# Antibody replacements against a type II secretion system chaperone protein

The target is a type II secretion system chaperone protein: MTQIYDASPKELAAMAQRYLRDGILSRATYCYERLMYLGCLRRTGYLRLALVYTKQGKDNAAERVLNRYRAIYKY

The starting antibody Fv, with its heavy chain (HC) and light chain (LC) each numbered sequentially, is: VH: EVQLVESGGGLVQPGGSLRLSCAASGFTFNDYAMNWVRQAPGKGLEWVANIWSSIDVDYYVDSVRGRFTISRDNAKNSLYLQMNSLRAEDTAVYYCARHLGPILNLLHLFIGYWGQGTLVTVSS VL: DIQMTQSPSTLSASVGDRVTITCRASQSIFSNLAWYQQKPRKAPKLLIYKASKLESGVPSRFSGSGSGTEFTLTISSLQPDDFATYYCQQSSSDPNTFGGGTKVEIK

Folding the sequences together gives this model.
Amino acid sequence: MTQIYDASPKELAAMAQRYLRDGILSRATYCYERLMYLGCLRRTGYLRLALVYTKQGKDNAAERVLNRYRAIYKY
Amino acid sequence: EVQLVESGGGLVQPGGSLRLSCAASGFTFNDYAMNWVRQAPGKGLEWVANIWSSIDVDYYVDSVRGRFTISRDNAKNSLYLQMNSLRAEDTAVYYCARHLGPILNLLHLFIGYWGQGTLVTVSS
Amino acid sequence: DIQMTQSPSTLSASVGDRVTITCRASQSIFSNLAWYQQKPRKAPKLLIYKASKLESGVPSRFSGSGSGTEFTLTISSLQPDDFATYYCQQSSSDPNTFGGGTKVEIK
């Protein structure tokens, strides 16, 4: 917890992936949302965030992120 | 029709190497994450590795980390598993598996389609 | 790792019986569970996804229920084609672990 609030975009990305792998979905969500807010969420990061929302049953949030992905990458 | 056809299995000595292939057809290969799942003789199923894109590997089971490499060639609609430093406990049928939905779909969370499997036997 | 405990490990039943198989997860997996059927020397076949959604082409006698840590696969009236081994799989965290399997045998 202590590093999550001080983490750089690079550190947030690594932490997000580790939290997602370990099933700590609330912390993974925070990291991906933080990256998105900072404008530092990369292409696969959007897909990972949608996955994190889907795993939590937050289907509407997952669809909003996928729609954002489609708009950015013209999918 | 979704088709997944594994090949490259066989008998190999401990410490040896093998490369498994999976030929995919009937869907847009690049849109889907792909999996290897194995089943030791008379045993249950174990998720071995998962890959989202040619550069985005999602998962390896701890027992194969550093020894196996999952990869894909989207131009050839093919999935691969390079297996090095093989051990007796790697003996299994290896299945190629596709998710139920593409990465951009909520059904991505679940495995939906399986190949017929290819047998790998690691024995002296 | 999330442990998936499947019970019973073996079940003897007759055609027409109602069959119930359970999966327990060691922690909440929400509804991130799938059920597979596997016959000898064949690949697994998806029956149920998202705990309760029936896959296309799967007979309606199959149903799934549960959320959180307790999940059930039910076959309302067992048919000859249903003698097989059944696996659950969670997809909430890596590794996406499978249950140990339930073999449904003819009585």
């Amino acid at each position: 917890m202590t590093q999550i609030y001080d983490a750089s975009p690079k550190e947030l990305a690594a932490m997000a992936q580790r939290y997602l792998r370990d099933g700590i979905l609330s912390r993974a969500t925070y990291c991906y949302e933080r990256l998105m807010y900072l404008g530092c969420l990369r292409r696969t990061g959007y897909l990972r965030l949608a996955l994190v929302y889907t795993k939590q049953g937050k289907d509407n949030a997952a669809e909003r992120v996928l729609n954002r992905y489609r708009a950015i990458y013209k999918y | 029709e979704v088709q997944l056809v594994e090949s490259g299995g066989g008998l190999v000595q401990p410490g040896g190497s093998l490369r498994l292939s999976c030929a995919a057809s009937g869907f847009t290969f690049n849109d889907y994450a792909m999996n290897w799942v194995r089943q030791a003789p008379g045993k249950g199923l174990e998720w071995v590795a998962n890959i989202w894109s040619s550069i985005d590997v999602d998962y390896y089971v701890d027992s194969v980390r550093g020894r196996f490499t999952i990869s894909r060639d989207n131009a050839k609609n093919s999935l691969y598993l390079q297996m090095n430093s093989l051990r007796a406990e790697d003996t299994a049928v290896y299945y190629c598996a596709r998710h139920l939905g593409p990465i951009l779909n909520l059904l991505h969370l679940f495995i939906g389609y399986w190949g017929q499997g290819t047998l790998v036997t690691v024995s002296s | 790792d999330i442990q998936m405990t499947q019970s019973p490990s073996t079940l003897s039943a007759s055609v027409g019986d109602r069959v119930t198989i359970t999966c327990r997860a060691s922690q909440s997996i929400f509804s991130n569970l799938a059920w597979y059927q596997q016959k000898p020397r064949k690949a697994p076949k998806l029956l149920i996804y998202k705990a309760s959604k029936l896959e296309s082409g799967v007979p309606s006698r199959f149903s799934g229920s549960g959320s959180g840590t307790e999940f059930t696969l039910t076959i309302s009236s067992l048919q000859p084609d249903d003698f097989a081994t059944y696996y659950c799989q969670q997809s909430s965290s890596d590794p996406n672990t499978f249950g140990g399997g339930t073999k449904v045998e003819i009585k």

Every structure and effect here comes from prediction, and none is measured.

## HC Asp31 to Leu, HC His108 to Leu, LC Asp94 to Gln

HC Asp31 has no steady partner, and HC His108 grazes target Leu51. LC Asp94 rests against target Arg21, their backbones hydrogen bonded. Does predicted binding go down in this mutant?

Yes, it does, so the starting design remains the current lead. The mutant has no reliable pose, which leaves the cause unknown.

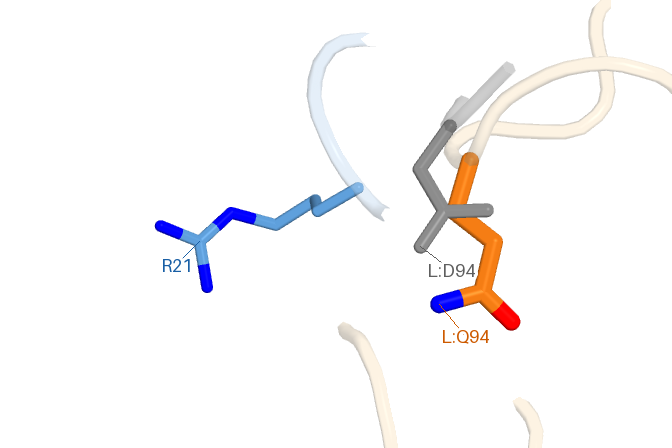
LC Asp94 to Gln near target Arg21, with the old side chain gray, the new one orange and the target blue. Throughout, dashed lines are the polar contacts of just the one model drawn; some don't hold up in repeat predictions, and the text doesn't count them.

## HC Trp52 to Phe, LC Lys53 to Ser, LC Ser91 to Thr

HC Trp52 lies against target Leu47, Arg48 and Leu51. LC Lys53 has no steady contact, and the LC Ser91 backbone hydrogen bonds to target Lys55. True or false: predicted binding changes very little.

False; it improves greatly, and all three replacements enter the current lead. Phe52 and Ser53 lack steady contacts, and Thr91 only brushes Lys55. The pose shifts, however: HC Ile55 gains Leu47 and Arg48, while HC Asp58 loses its Arg48 salt bridge and LC Asp94 leaves target Arg21. The smaller ring may allow a better fit, though its effect is not isolated.

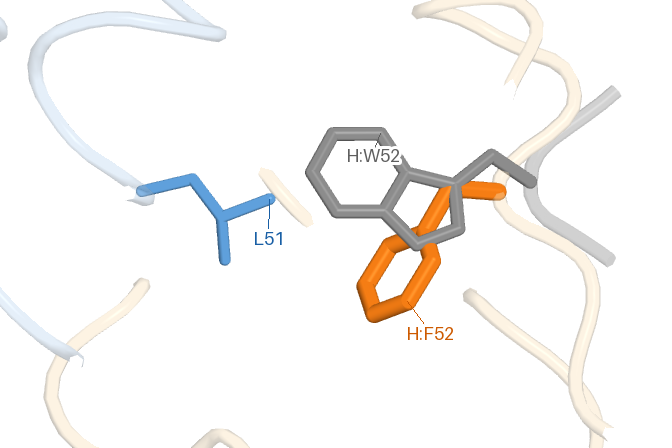
HC Trp52 to Phe near target Leu51.

## HC Phe52 to Leu, HC Leu106 to Ile, LC Ser92 to Ile

HC Phe52 has no steady partner, HC Leu106 contacts target Leu66, and LC Ser92 hydrogen bonds to the target Lys55 backbone. How does this mutant's predicted affinity compare with the current lead's?

It falls far short. Leu52 finds no partner, Ile106 meets target Thr54 instead, and Ile92 touches target Leu25 while bonding to Lys55 through its own backbone. The pose shifts, and HC Ile55 and Tyr59 lose target Arg48 and Arg21 respectively, which may explain the drop.

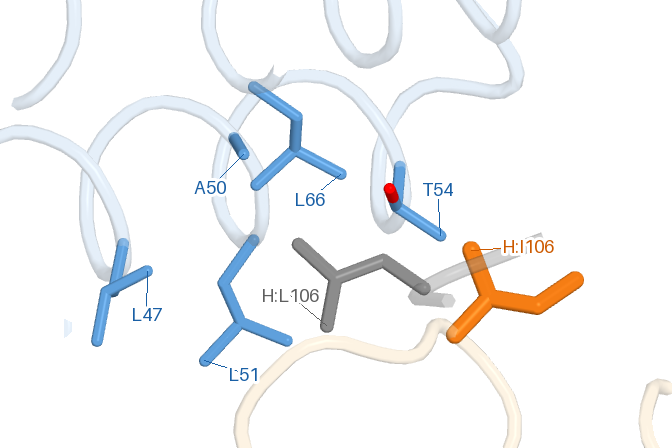
HC Leu106 to Ile near target Thr54 and Leu66.

## HC Phe52 to Glu, HC Ile55 to Gln, LC Phe30 to Tyr

HC Phe52 lacks steady contacts. HC Ile55 nestles against target Leu47 and Arg48, its backbone bonded to the latter. LC Phe30 covers target Gln56 and Gly57. Should we expect a boost in binding?

No, a decline is predicted. In a shifted pose, Glu52 forms a salt bridge with Arg48 and Tyr30 meets target Leu25 and Gln56, but Gln55 loses its hold. The new charge pair apparently cannot replace that nonpolar packing.

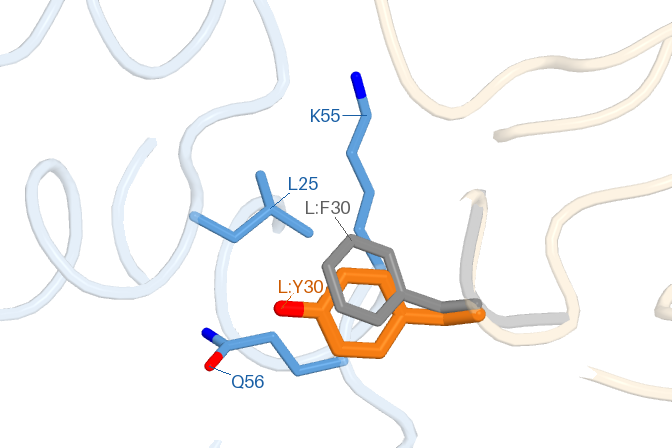
LC Phe30 to Tyr near target Leu25, Lys55 and Gln56.

## HC Tyr59 to Asn, LC Ser92 to Val, LC Asp94 to Glu

HC Tyr59 lies on target Arg21 and hydrogen bonds to the target Leu20 backbone. LC Ser92 bonds to the target Lys55 backbone, and LC Asp94 pairs with that lysine's charge. Is this mutant predicted to strengthen binding?

No, it probably weakens it. Glu94 keeps the salt bridge, but Asn59 and Val92 merely skim Arg21 and Lys55. The missing hydroxyls, with their bonds to the target backbone, are a plausible cause.

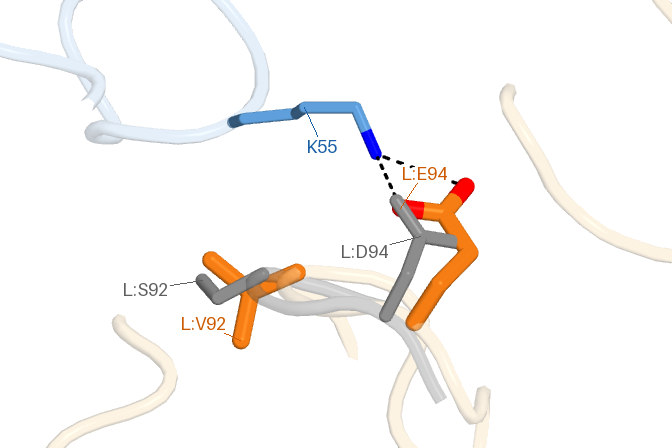
LC Ser92 to Val and LC Asp94 to Glu near target Lys55.

## HC Leu106 to Gln, HC Leu107 to His

HC Leu106 sits against target Leu66, and HC Leu107 grazes target Thr54. Does the modelled mutant hold the target more tightly?

Seemingly not; its predicted grip loosens. Gln106 only brushes target Thr54 and Asp59, and His107 has no steady contact. Polar side chains probably suit the surface around Leu66 poorly.

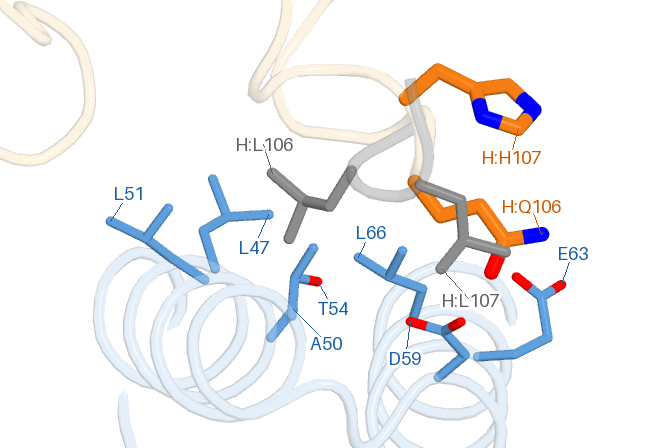
HC Leu106 to Gln and HC Leu107 to His near target Thr54, Asp59 and Leu66.

## HC Ile55 to Met, HC Leu107 to Tyr, LC Phe30 to Asn

HC Ile55 holds target Leu47 and Arg48, HC Leu107 skims target Thr54, and LC Phe30 covers target Gln56 and Gly57. Does predicted binding go down?

Yes, it does. Met55 keeps Leu47 and the backbone bond but trades packing against Arg48 for target Leu51. Tyr107 makes only glancing contacts, and Asn30 bonds to the target Lys55 backbone. Losing the flat ring over Gly57 may contribute.

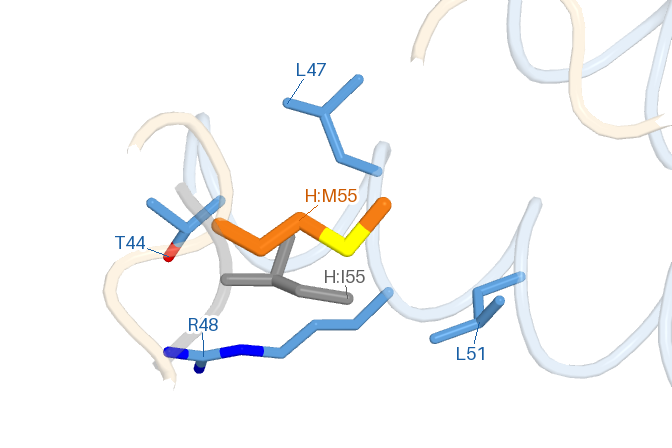
HC Ile55 to Met near target Leu47, Arg48 and Leu51.

## HC Val57 to Leu, HC Leu106 to Ala, LC Phe30 to Tyr

HC Val57 touches target Leu20, HC Leu106 target Leu66, and LC Phe30 target Gln56 and Gly57. True or false: these replacements barely alter predicted binding.

False; it deteriorates. Leu57 meets target Gln17 and Arg48, Tyr30 meets target Leu25 and Gln56, and Ala106 just grazes target Thr54. Alanine is probably too short to do leucine's packing.

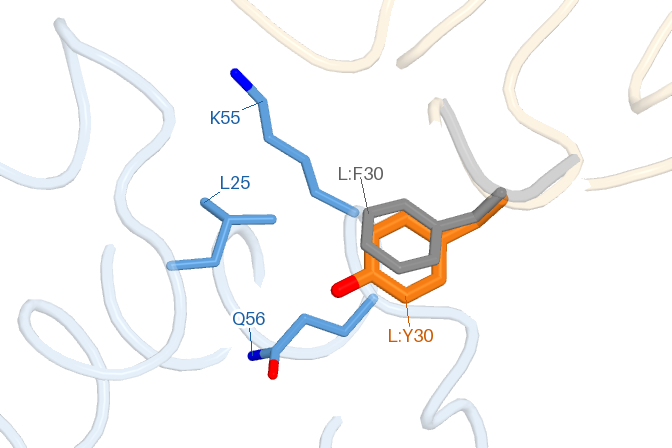
LC Phe30 to Tyr near target Leu25, Lys55 and Gln56.

## HC Val57 to Leu, HC Leu104 to Val

HC Val57 contacts target Leu20. HC Leu104 rests on target Tyr69, its backbone bonded to target Arg70. How does the mutant compare in predicted affinity?

It outperforms the current lead, and both replacements are kept. Val104 preserves the old contacts, while Leu57 spans Leu20 and target Arg21. That added packing may be the reason, though neither replacement is tested alone.

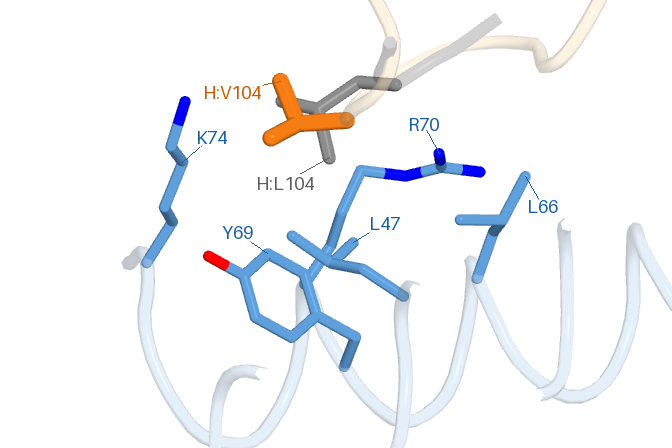
HC Leu104 to Val near target Tyr69 and Arg70.

## HC Asp56 to Glu, LC Asn32 to Ile, LC Lys50 to Asn

The HC Asp56 backbone bonds to target Gln17 and Arg21. LC Asn32 bonds to the backbone of target Thr54 and Lys55, and LC Lys50 forms a salt bridge with target Asp59. Should we expect a boost?

No, expect a steep decline. Glu56 pairs with target Arg48 instead, Ile32 touches Lys55 without hydrogen bonding, and Asn50 hardly reaches Asp59. Losing several polar anchors together probably explains the size of the drop.

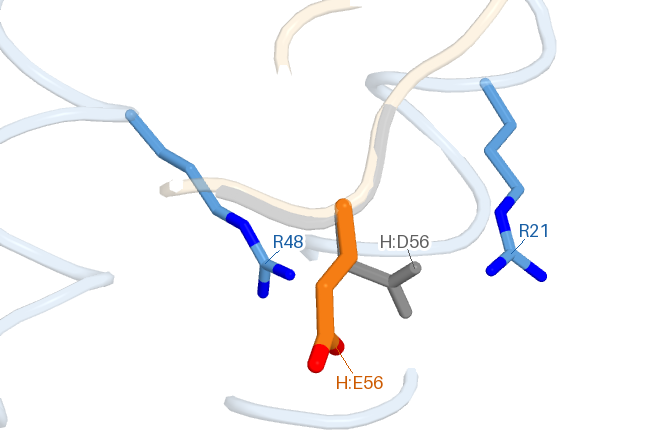
HC Asp56 to Glu near target Arg21 and Arg48.

## HC Ser54 to Asp, HC Asn105 to Arg, LC Phe30 to Tyr

HC Ser54 grazes target Thr44, HC Asn105 grazes target Leu66 and Arg70, and LC Phe30 covers target Gln56 and Gly57. Is stronger binding predicted?

Yes, and all three join the current lead. Asp54 forms a salt bridge with target Arg43, Arg105 only skims Leu66, and Tyr30 keeps the ring's contacts. The new charge pair could help, but its share is unknown.

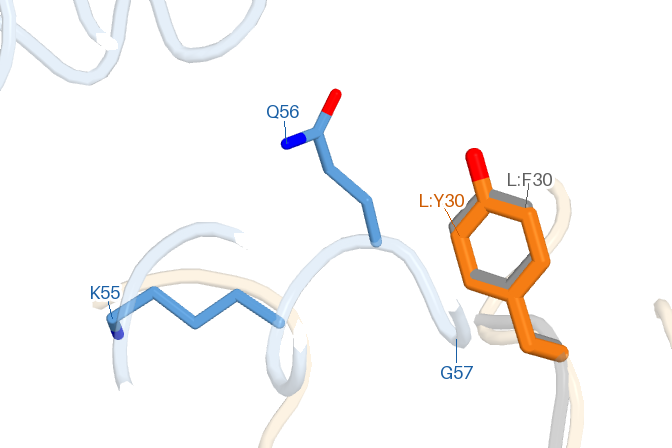
LC Phe30 to Tyr near target Gln56 and Gly57.

## HC Asp54 to Leu, HC Ile55 to Leu

HC Asp54 pairs with target Arg43, and HC Ile55 holds target Leu47 and Arg48. Does the modelled mutant cling more tightly?

Seemingly not; its predicted grip is similar, and the current lead stays. Leu54 loses the salt bridge. Leu55 keeps the old contacts and adds a backbone bond to target Gln17, while HC Leu109 gains target Leu51. The bridge is apparently dispensable, or these gains offset it.

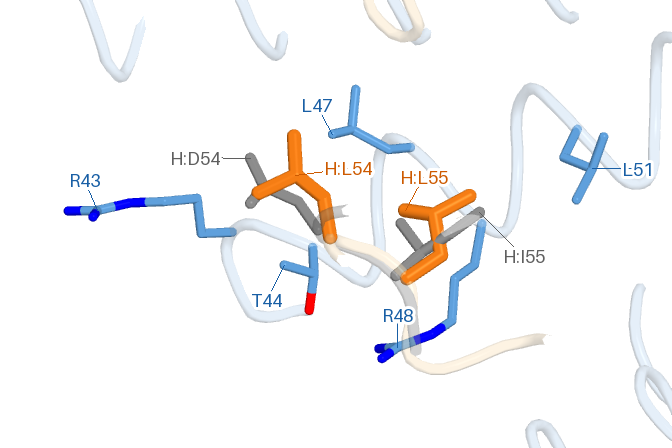
HC Asp54 to Leu and HC Ile55 to Leu near target Arg43, Leu47 and Arg48.

## HC Leu57 to Ala, HC Tyr59 to His, LC Ser92 to Gly

HC Leu57 and Tyr59 both engage target Leu20 and Arg21, and LC Ser92 bonds to the target Lys55 backbone. Does predicted binding go down?

Yes, sharply. Ala57 loses contact, and His59 and Gly92 barely reach the target. HC Ile55 also loses its bond to target Arg48, and HC Asp56 its bonds to Arg21. The smaller side chains seem to leave the whole loop unsupported.

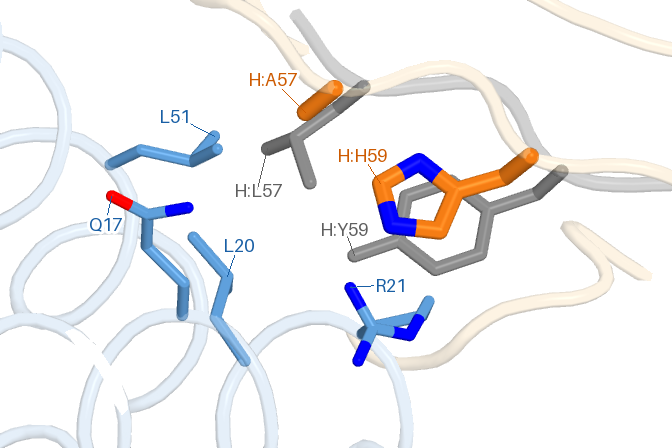
HC Leu57 to Ala and HC Tyr59 to His near target Leu20 and Arg21.

## HC Ile55 to Gln, HC Ile103 to Val, LC Thr91 to Trp

HC Ile55 holds target Leu47 and Arg48, HC Ile103 skims target Leu47 and Leu66, and LC Thr91 skims target Lys55. True or false: predicted binding hardly changes.

False; it worsens. Val103 settles against Leu47 and Trp91 still only grazes Lys55, while Gln55 again loses contact. HC Asp54 gains a salt bridge to Arg48, but HC Asp56 loses one to target Arg21. Position 55 appears to need a nonpolar side chain.

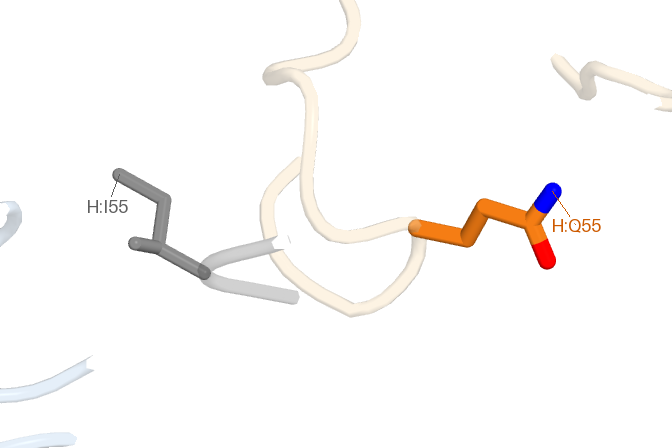
HC Ile55 to Gln, with no target residue close enough to draw.

## HC Asp54 to Tyr, HC Ile55 to Thr

HC Asp54 pairs with target Arg43, and HC Ile55 lies against target Leu47 and Arg48. How does this mutant's predicted affinity compare?

It falls short of the current lead. Tyr54 trades the salt bridge for contact with Leu47, and Thr55 keeps the old partners. Since the bridge is lost harmlessly in the Leu54 mutant, threonine's smaller nonpolar surface or tyrosine's bulk may be responsible.

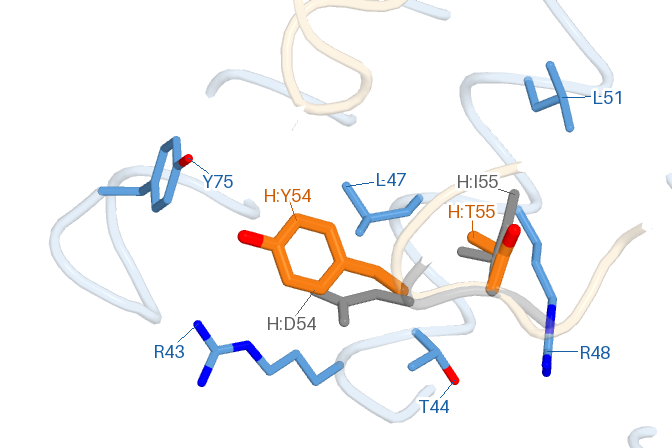
HC Asp54 to Tyr and HC Ile55 to Thr near target Arg43, Leu47 and Arg48.

## HC Phe52 to Trp, HC Arg105 to Ser, LC Lys50 to Leu

HC Phe52 now touches target Leu51, HC Arg105 grazes target Leu66, and LC Lys50 pairs with target Asp59. Should we expect a boost?

No, a large decline is predicted. Trp52 and Ser105 keep similar contacts, but Leu50 loses Asp59 and the pose shifts. Both the broken salt bridge and the bulkier ring are plausible causes.

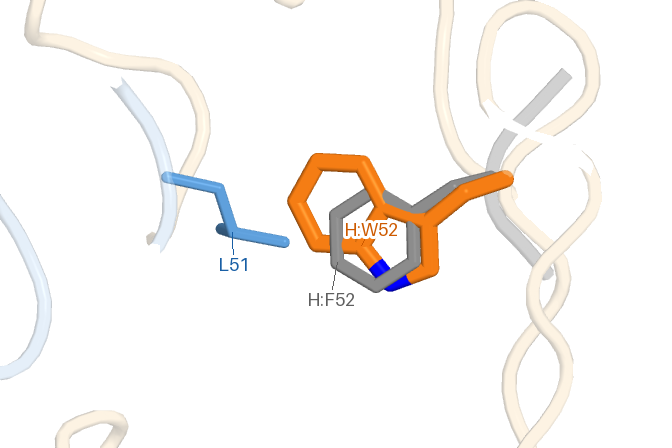
HC Phe52 to Trp near target Leu51.

## HC Ile55 to Leu, HC Val104 to Leu

HC Ile55 holds target Leu47 and Arg48. HC Val104 rests on target Tyr69, its backbone bonded to target Arg70. Is this mutant likely to strengthen binding?

No, it is predicted to be about neutral and is not adopted. Both leucines keep these contacts, and Leu55 adds a backbone bond to target Gln17. Each site seems to accept similar branched nonpolar side chains.

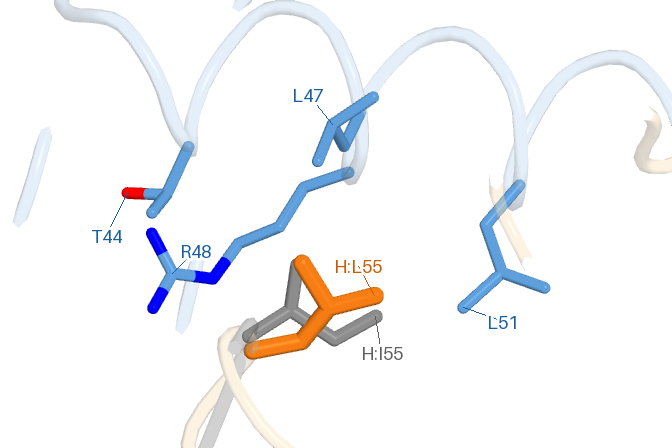
HC Ile55 to Leu near target Leu47 and Arg48.

## HC Phe52 to Tyr, HC Ile55 to Leu, LC Asp94 to Asn

HC Phe52 touches target Leu51, HC Ile55 holds target Leu47 and Arg48, and LC Asp94 pairs with target Lys55. Does the modelled mutant hold on more tightly?

Seemingly not; its predicted grip stays similar, so the current lead stands. Tyr52 keeps Leu51, Leu55 adds target Gln17 and Thr44, and Asn94 gives up the salt bridge. That charge pair appears not to be essential.

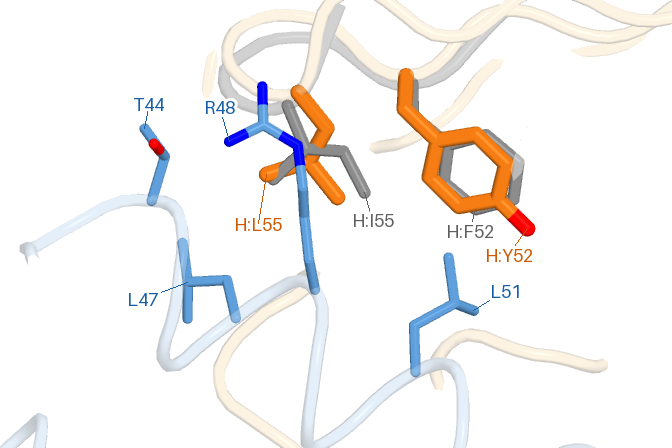
HC Phe52 to Tyr and HC Ile55 to Leu near target Leu47, Arg48 and Leu51.

## The best design and what the target wants

The best design carries HC Phe52, Asp54, Leu57, Val104 and Arg105 with LC Tyr30, Ser53 and Thr91. It is predicted to bind far better than the start, with a confidently modelled interface: VH: EVQLVESGGGLVQPGGSLRLSCAASGFTFNDYAMNWVRQAPGKGLEWVANIFSDIDLDYYVDSVRGRFTISRDNAKNSLYLQMNSLRAEDTAVYYCARHLGPIVRLLHLFIGYWGQGTLVTVSS VL: DIQMTQSPSTLSASVGDRVTITCRASQSIYSNLAWYQQKPRKAPKLLIYKASSLESGVPSRFSGSGSGTEFTLTISSLQPDDFATYYCQQTSSDPNTFGGGTKVEIK

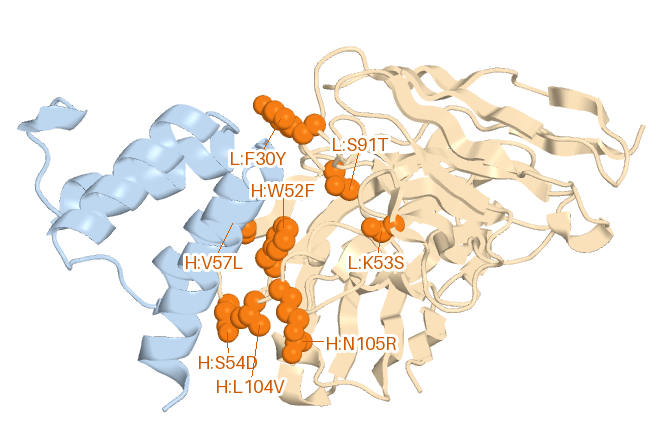
The final complex, with the target pale blue, the binder pale orange and the changed side chains as orange spheres.

The predictions favor nonpolar packing along the target's helices: Phe or Tyr at HC 52 against Leu51, Ile or Leu at HC 55 against Leu47 and Arg48, and Leu at HC 57 against Leu20 and Arg21. They also favor Val or Leu at HC 104 against Tyr69, Leu at HC 106, now beside Ala62, and an aromatic ring at LC 30 over Gln56 and Gly57.

The favored polar anchors are LC Lys50 to target Asp59, HC Asp56 to target Arg21, and hydrogen bonds to the target backbone from HC Tyr59, LC Asn32 and LC Ser92. The salt bridges from HC Asp54 and LC Asp94 look more negotiable.

The predictions disfavor polar residues at HC 55, shrinking HC 57 or 59, replacing HC Leu106 and removing LC Lys50's charge. Every mutant combines replacements, so each single-position preference remains an inference.